The starting design is a 64-residue minibinder aimed at a resolvase/invertase-type recombinase catalytic domain-containing protein from Anayavirus.

Target sequence: MSEAVIELKADRQHGLTTALLDVALANARRGDLVVFWSPSSRESAEAFRMSRQLLDRQVVRVCAANGNQYVDYGSGGRVQFVWGRSREDVLCDTRTCGAAVYVFDDDHGSGAHIVRRNAMRDTRERARYF

Starting design: SAEDYVRDAIRLALRLNSTTVTLRPPDPEEVVRLLRAIPGVTPVLEPDGRINVYFDPEVVRRAQ

Predicted structure:
Amino acid sequence: MSEAVIELKADRQHGLTTALLDVALANARRGDLVVFWSPSSRESAEAFRMSRQLLDRQVVRVCAANGNQYVDYGSGGRVQFVWGRSREDVLCDTRTCGAAVYVFDDDHGSGAHIVRRNAMRDTRERARYF
Amino acid sequence: SAEDYVRDAIRLALRLNSTTVTLRPPDPEEVVRLLRAIPGVTPVLEPDGRINVYFDPEVVRRAQ
Repeated sequence: MSEAVIELKADRQHGLTTALLDVALANARRGDLVVFWSPSSRESAEAFRMSRQLLDRQVVRVCAANGNQYVDYGSGGRVQFVWGRSREDVLCDTRTCGAAVYVFDDDHGSGAHIVRRNAMRDTRERARYF
Repeated sequence: SAEDYVRDAIRLALRLNSTTVTLRPPDPEEVVRLLRAIPGVTPVLEPDGRINVYFDPEVVRRAQ
């Protein structure tokens, strides 16, 4: 029931989105449901496009549909790309609140950070939210 | 798990070639223990439960 947060302190981080994607994809490879959040739809589409350069043979599906972009791994993990809503909405919305890991690619609001929720989350509960 | 959390922090730091990140775990003592076991990683536990983590990326990569 608790959250573990990783905060990035540096103001001048080139390649930040790529680094955040690398973490998001690594968690999905391990079987987790991951939400990757961007401030706008344009930034989300760019993050999704960048993720294509980081995919490996463990990926079993890529959905590029407008408004529903995600990457699925053979492990059952997924990175779901979302945008524009407040952090609170993403963490509380029934469609996204079931993820184990949230990666916030936030340039100016709360800043870039990763929220990992309690590792006791059930896989069956995951299926209900995605 | 605390192990996954630490792994993510290390992965992020190595990708950015960063020397510091700030961690806010629910169990700071367990996380500090895990971090101290990694050559090239220096955790500093603050009174409020934050951990400021300093990395030497070359040492950490060699330990991998």

All structures and binding effects described here come from computation, not measurement.

The binder's first strand pairs with a target strand, Thr22 and Arg24 making backbone hydrogen bonds to target Glu7 and Val5. Binder Tyr5 and Leu23 cover target Ile6. The binder's first helix lays Leu12 and Leu16 against a nonpolar patch around target Leu8 and Ala19, while its Asp8 meets target Asn27, Arg30 and Arg116.

## Positions 10 and 18

Q: How does a variant with I10V and S18A compare with the start?

A: It ranks far worse, with no reliable placement on the target. Neither the binder's helical Ile10 nor its loop residue Ser18 has a steady target contact beforehand, so the contacts do not explain the result.

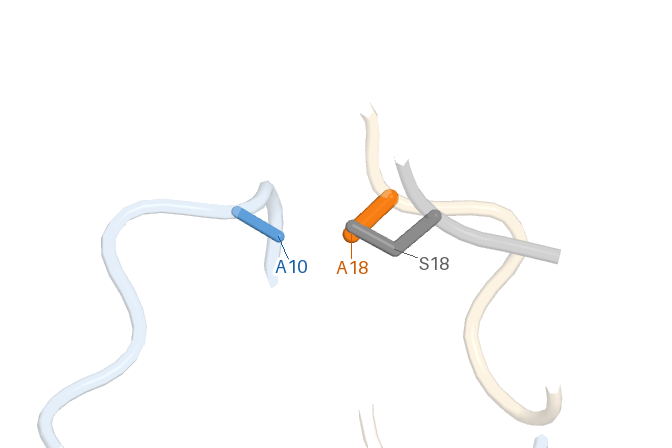
S18A near target Ala10, with the old side chain gray, the new one orange and target residues blue. Only one of the repeated predictions is pictured each time, with dashes for its possible hydrogen bonds; the text counts only contacts that most of the models share.

## Positions 9 and 15

Q: What do the helix replacements A9M and R15N do?

A: They are predicted to diminish binding. Met9 rests on target Ile6, which alanine only grazed. Asn15 stays against target Ala19 and trades packing on Asp22 for a hydrogen bond. Binder Asp4 loses its salt bridge to target Arg30, and the losses may outweigh the gains.

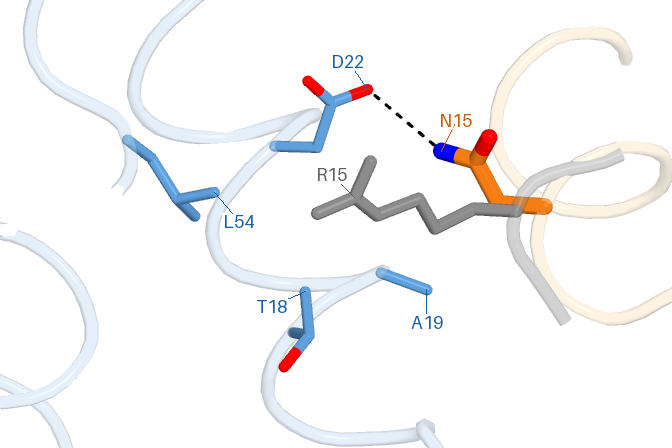
R15N with target Thr18, Ala19, Asp22 and Leu54.

## Positions 7 and 26

Q: How does R7L fare together with P26Y?

A: The variant ranks worse than the start. Leu7 removes a positive charge near target Arg30. In the binder's loop, Tyr26 keeps proline's contacts with target Ser2 and Ala4 and adds others, including hydrogen bonds to the backbone of Arg116, Arg117 and Asn118. These apparent gains leave the decline unexplained.

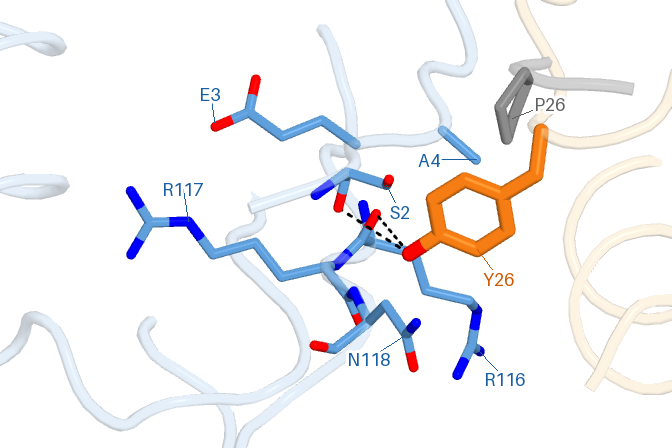
P26Y among target Ser2, Ala4, Arg116, Arg117 and Asn118.

## Positions 23 and 26

Q: What follows from L23V and P26V?

A: Predicted binding diminishes sharply, and no dependable pose emerges. In the starting design, Leu23 covers target Ile6 and Pro26 lies against target Ser2 and Ala4. Shortening one side chain while giving up the other's rigid ring may loosen the paired strands.

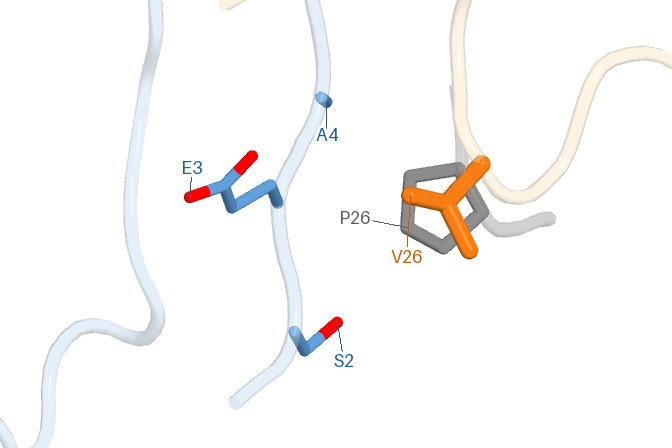
P26V beside target Ser2, Glu3 and Ala4.

## Positions 8 and 50

Q: Where does a variant carrying D8W and R50E rank?

A: Far worse than the start, and its placement is uncertain. Bulky, neutral tryptophan cannot reproduce the salt bridges from Asp8 to target Arg30 and Arg116. That seems the likelier cause, since Arg50, on the binder's third strand, has no steady target partner, but neither replacement is tested alone.

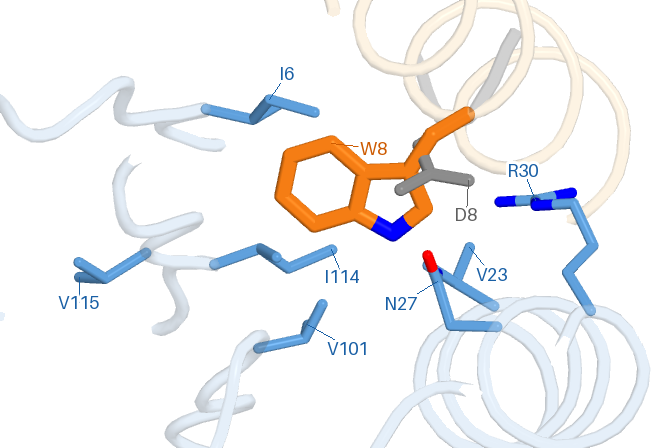
D8W laid onto the earlier design's pose, near target Val23, Asn27 and Arg30.

## Positions 11 and 16

Q: What is the effect of R11E with L16A, both in the first helix?

A: The pair is predicted to boost binding greatly, and this variant becomes the current lead. Arg11 forms a salt bridge with target Asp22 but also sits near the like-charged Arg29. Glu11 has no steady contact here, and binder Arg15 takes over the bridge. Ala16 only brushes target Leu8, Leu16 and Ala19, where leucine had nestled. Less repulsion or less bulk may let the helix settle better, though the two effects cannot be separated.

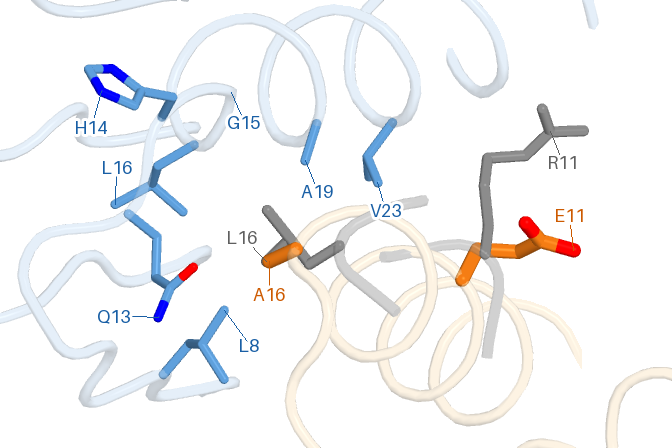
L16A and R11E with target Leu8, Gln13, Leu16, Ala19 and Val23.

## Positions 12 and 23

Q: How does the current lead respond to L12F and L23M?

A: The variant ranks far worse. In the lead, Leu12 fits among target Leu8, Ala19, Leu20, Val23 and Ile114. Phe12 exchanges target Ala19 and Val23 for Lys9 and Ala10, while Met23 reaches target Leu8 as well as Ile6. The binder shifts and its Tyr5 loses a hydrogen bond to target Val5, suggesting that the new shapes fit the original arrangement poorly.

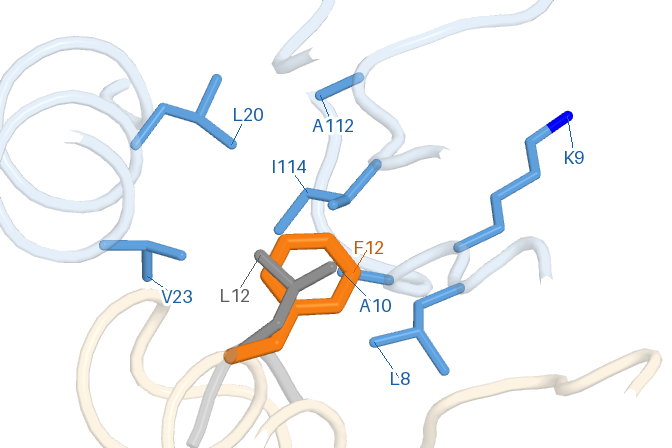
L12F among target Leu8, Lys9, Ala10, Leu20 and Ile114.

## Positions 12 and 18

Q: What about L12I combined with S18E?

A: Binding is predicted to diminish greatly. Ile12 keeps the same nonpolar partners as leucine, although binder Asp8 loses contact with target Val23. Glu18 leans on target Arg12 but brings negative charge close to target Asp11. That repulsion could be responsible, as could isoleucine's branching near the helix backbone.

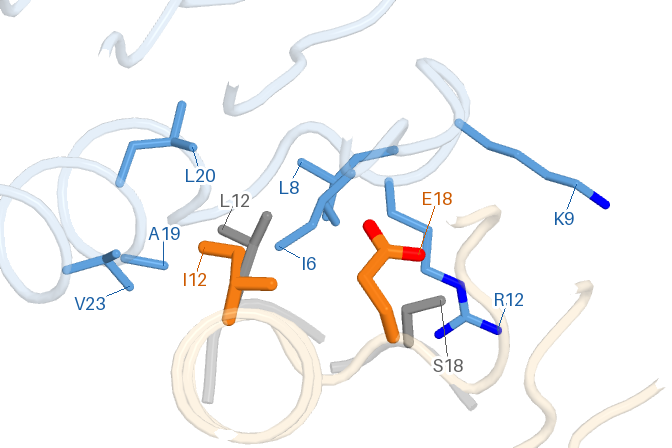
L12I and S18E with target Leu8, Arg12, Ala19, Leu20 and Val23.

## Positions 16 and 26

Q: How do A16K and P26W compare with the current lead?

A: They rank far worse, yielding no trustworthy pose. Lysine would put a charge beside the target's nonpolar Leu8, Leu16 and Ala19. Tryptophan may crowd the spot where proline meets target Ser2, Ala4 and Met120. Either could account for the decline.

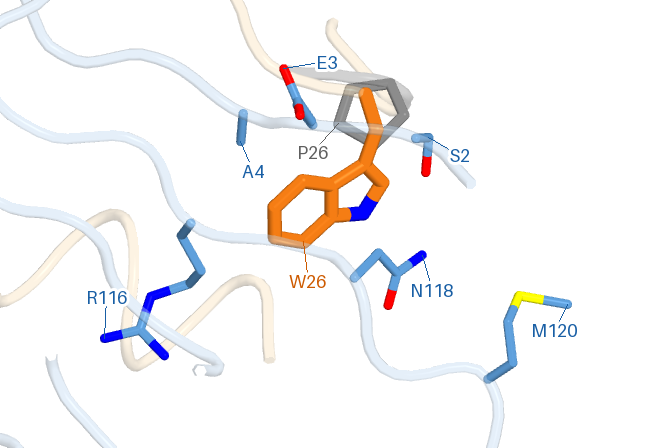
P26W near target Ser2, Ala4, Asn118 and Met120.

## Positions 8 and 23

Q: What happens with D8M and L23I?

A: Modelled binding diminishes steeply. Ile23 still touches target Ile6, but the binder moves, and Met8 lies against target Phe130 instead of engaging Asn27, Arg30 and Arg116. Losing aspartate's polar network plausibly removes an anchor for the helix.

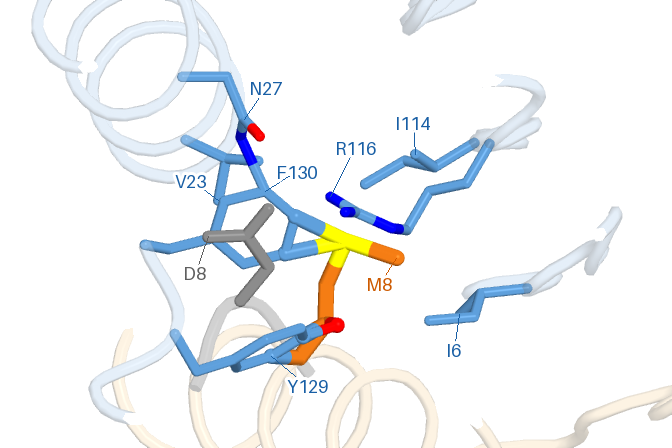
D8M with target Asn27, Arg116 and Phe130.

## Positions 5 and 22

Q: Where do Y5L and T22I leave the design?

A: About level, so the current lead stays. Leu5 retains target Ala4 and Ile6 but lacks tyrosine's hydrogen bond to the Val5 backbone. Ile22 preserves the backbone pairing with target Glu7 and adds contact with Lys9. Elsewhere, binder Asp4 gains a salt bridge to target Arg116, while Leu12 loses target Leu20 and Ile114. These changes may cancel out.

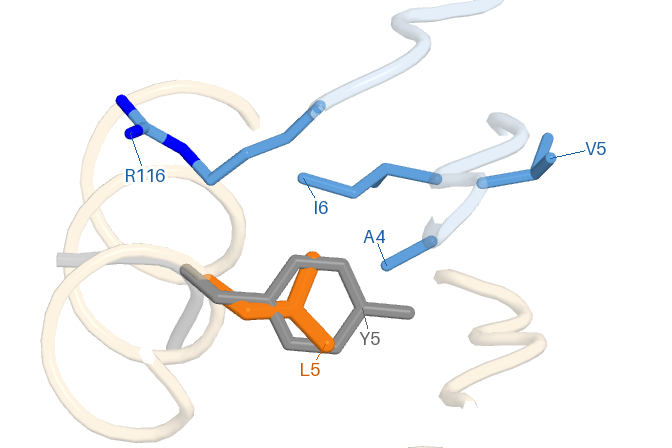
Y5L beside target Ala4, Val5, Ile6 and Arg116.

## Positions 5 and 18

Q: How does a variant with Y5H and S18A fare?

A: It ranks better and becomes the current lead, keeping R11E and L16A too. His5 lies along target Ala4, Val5 and Ile6 without tyrosine's hydrogen bond, and Ala18, like serine, just skims target Leu8. Binder Asp4 gains a salt bridge to target Arg116, while Asp8 loses its bridge to target Arg30.

A smaller residue at position 5 may give Asp4 access to the arginine. However, the same bridge appears in the Y5L variant without a net gain, so it is at most a partial explanation.

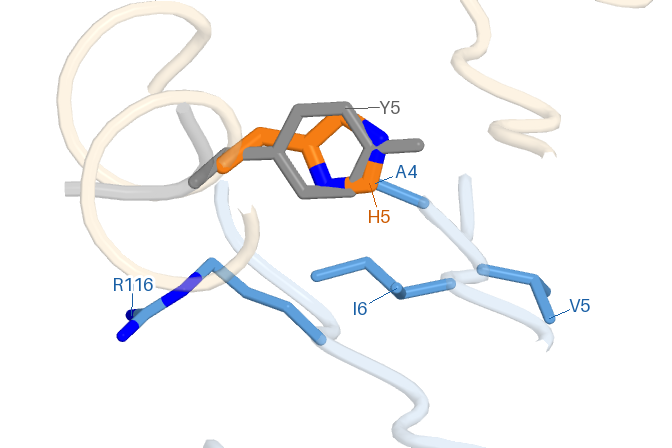
Y5H beside target Ala4, Val5, Ile6 and Arg116.

## Positions 1 and 23

Q: What do S1T and L23W do to this lead?

A: They are predicted to diminish binding severely, leaving the pose unresolved. Ser1, at the binder's tip, makes only glancing contact with target Arg116 and Asn118. Leu23 sits directly on target Ile6, so crowding of the paired strands by tryptophan is the more plausible cause.

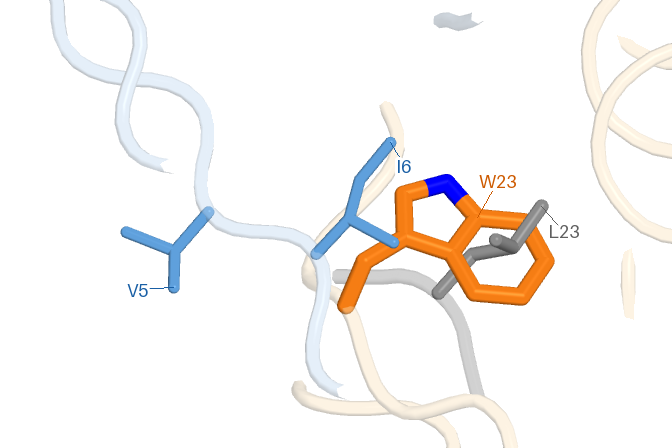
L23W next to target Val5 and Ile6.

## Positions 8 and 24

Q: How does D8H paired with R24V rank?

A: Far worse, with no convincing bound arrangement. In the lead, Asp8 engages target Asn27 and Arg116, and Arg24 forms a salt bridge with target Glu7. Valine could still pair through its backbone, so the loss of complementary charges is a likely explanation.

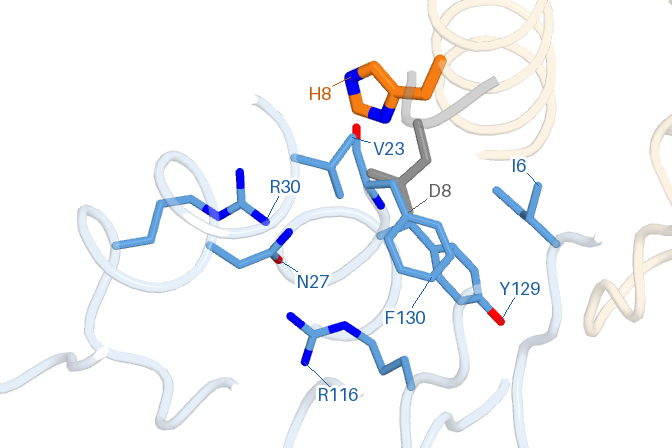
D8H among target Val23, Asn27, Arg30 and Arg116.

## Positions 8 and 24 revisited

Q: And if the replacements are D8G and R24D?

A: This variant also ranks far worse and cannot be placed reliably. The same two salt bridges are no longer possible. In addition, glycine tends to destabilize helices, and Asp24 would probably repel target Glu7.

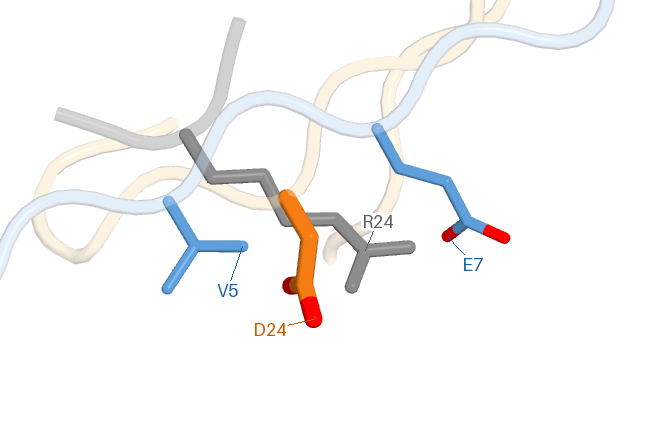
R24D beside target Val5 and Glu7.

## Positions 7 and 11

Q: What results from R7Y with E11Q?

A: Predicted binding diminishes greatly, and the pose is uncertain. In the lead, Arg7 rests against target Arg30 despite their like charges, and Glu11 now forms a salt bridge with that same arginine. Neutral glutamine gives up this attraction, and a tyrosine ring may fit less easily than a flexible arginine.

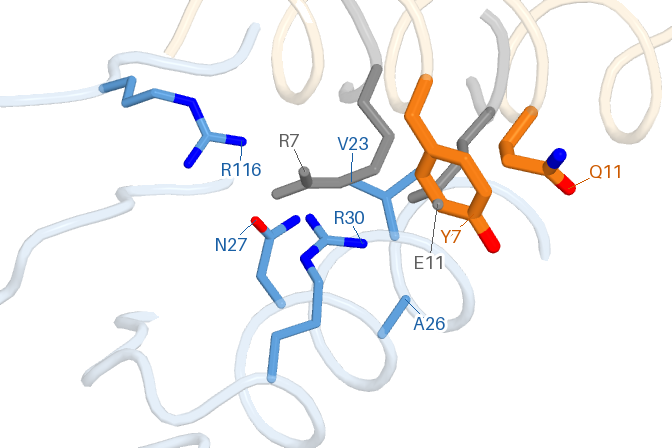
R7Y and E11Q with target Ala26, Asn27, Arg30 and Arg116.

## What the target wants

The best design overall carries Y5H, R11E, L16A and S18A. It ranks far better than the start, and its interface is predicted with confidence.

Final design: SAEDHVRDAIELALRANATTVTLRPPDPEEVVRLLRAIPGVTPVLEPDGRINVYFDPEVVRRAQ

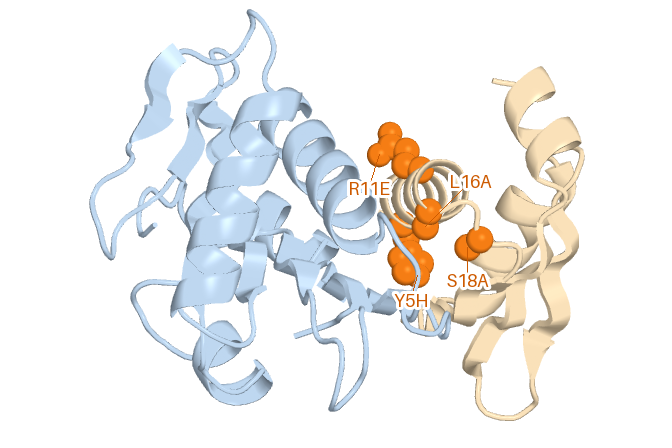
The final complex, with the target pale blue, the binder pale orange and side chains that differ from the start as orange spheres.

Because replacements come in pairs, preferences at single positions are inferences. The predictions favor a binder strand whose positions 22 and 24 pair with the target backbone, with Leu23 over target Ile6, Arg24 facing target Glu7 and proline at 26.

On the helix, they favor acidic side chains at 4, 8 and 11, facing target Arg116 and Arg30. Every variant lacking Asp8 ranks far worse. They also favor leucine at 12 against target Leu8 and Val23, a compact histidine ring at 5 and a small residue at 16.

The predictions argue against removing the charges at 8, 11 and 24, reshaping Leu12 or Leu23, replacing Pro26, and introducing lysine at 16 or glutamate at 18. Matched charges and moderately sized side chains appear to suit this target better than extra bulk.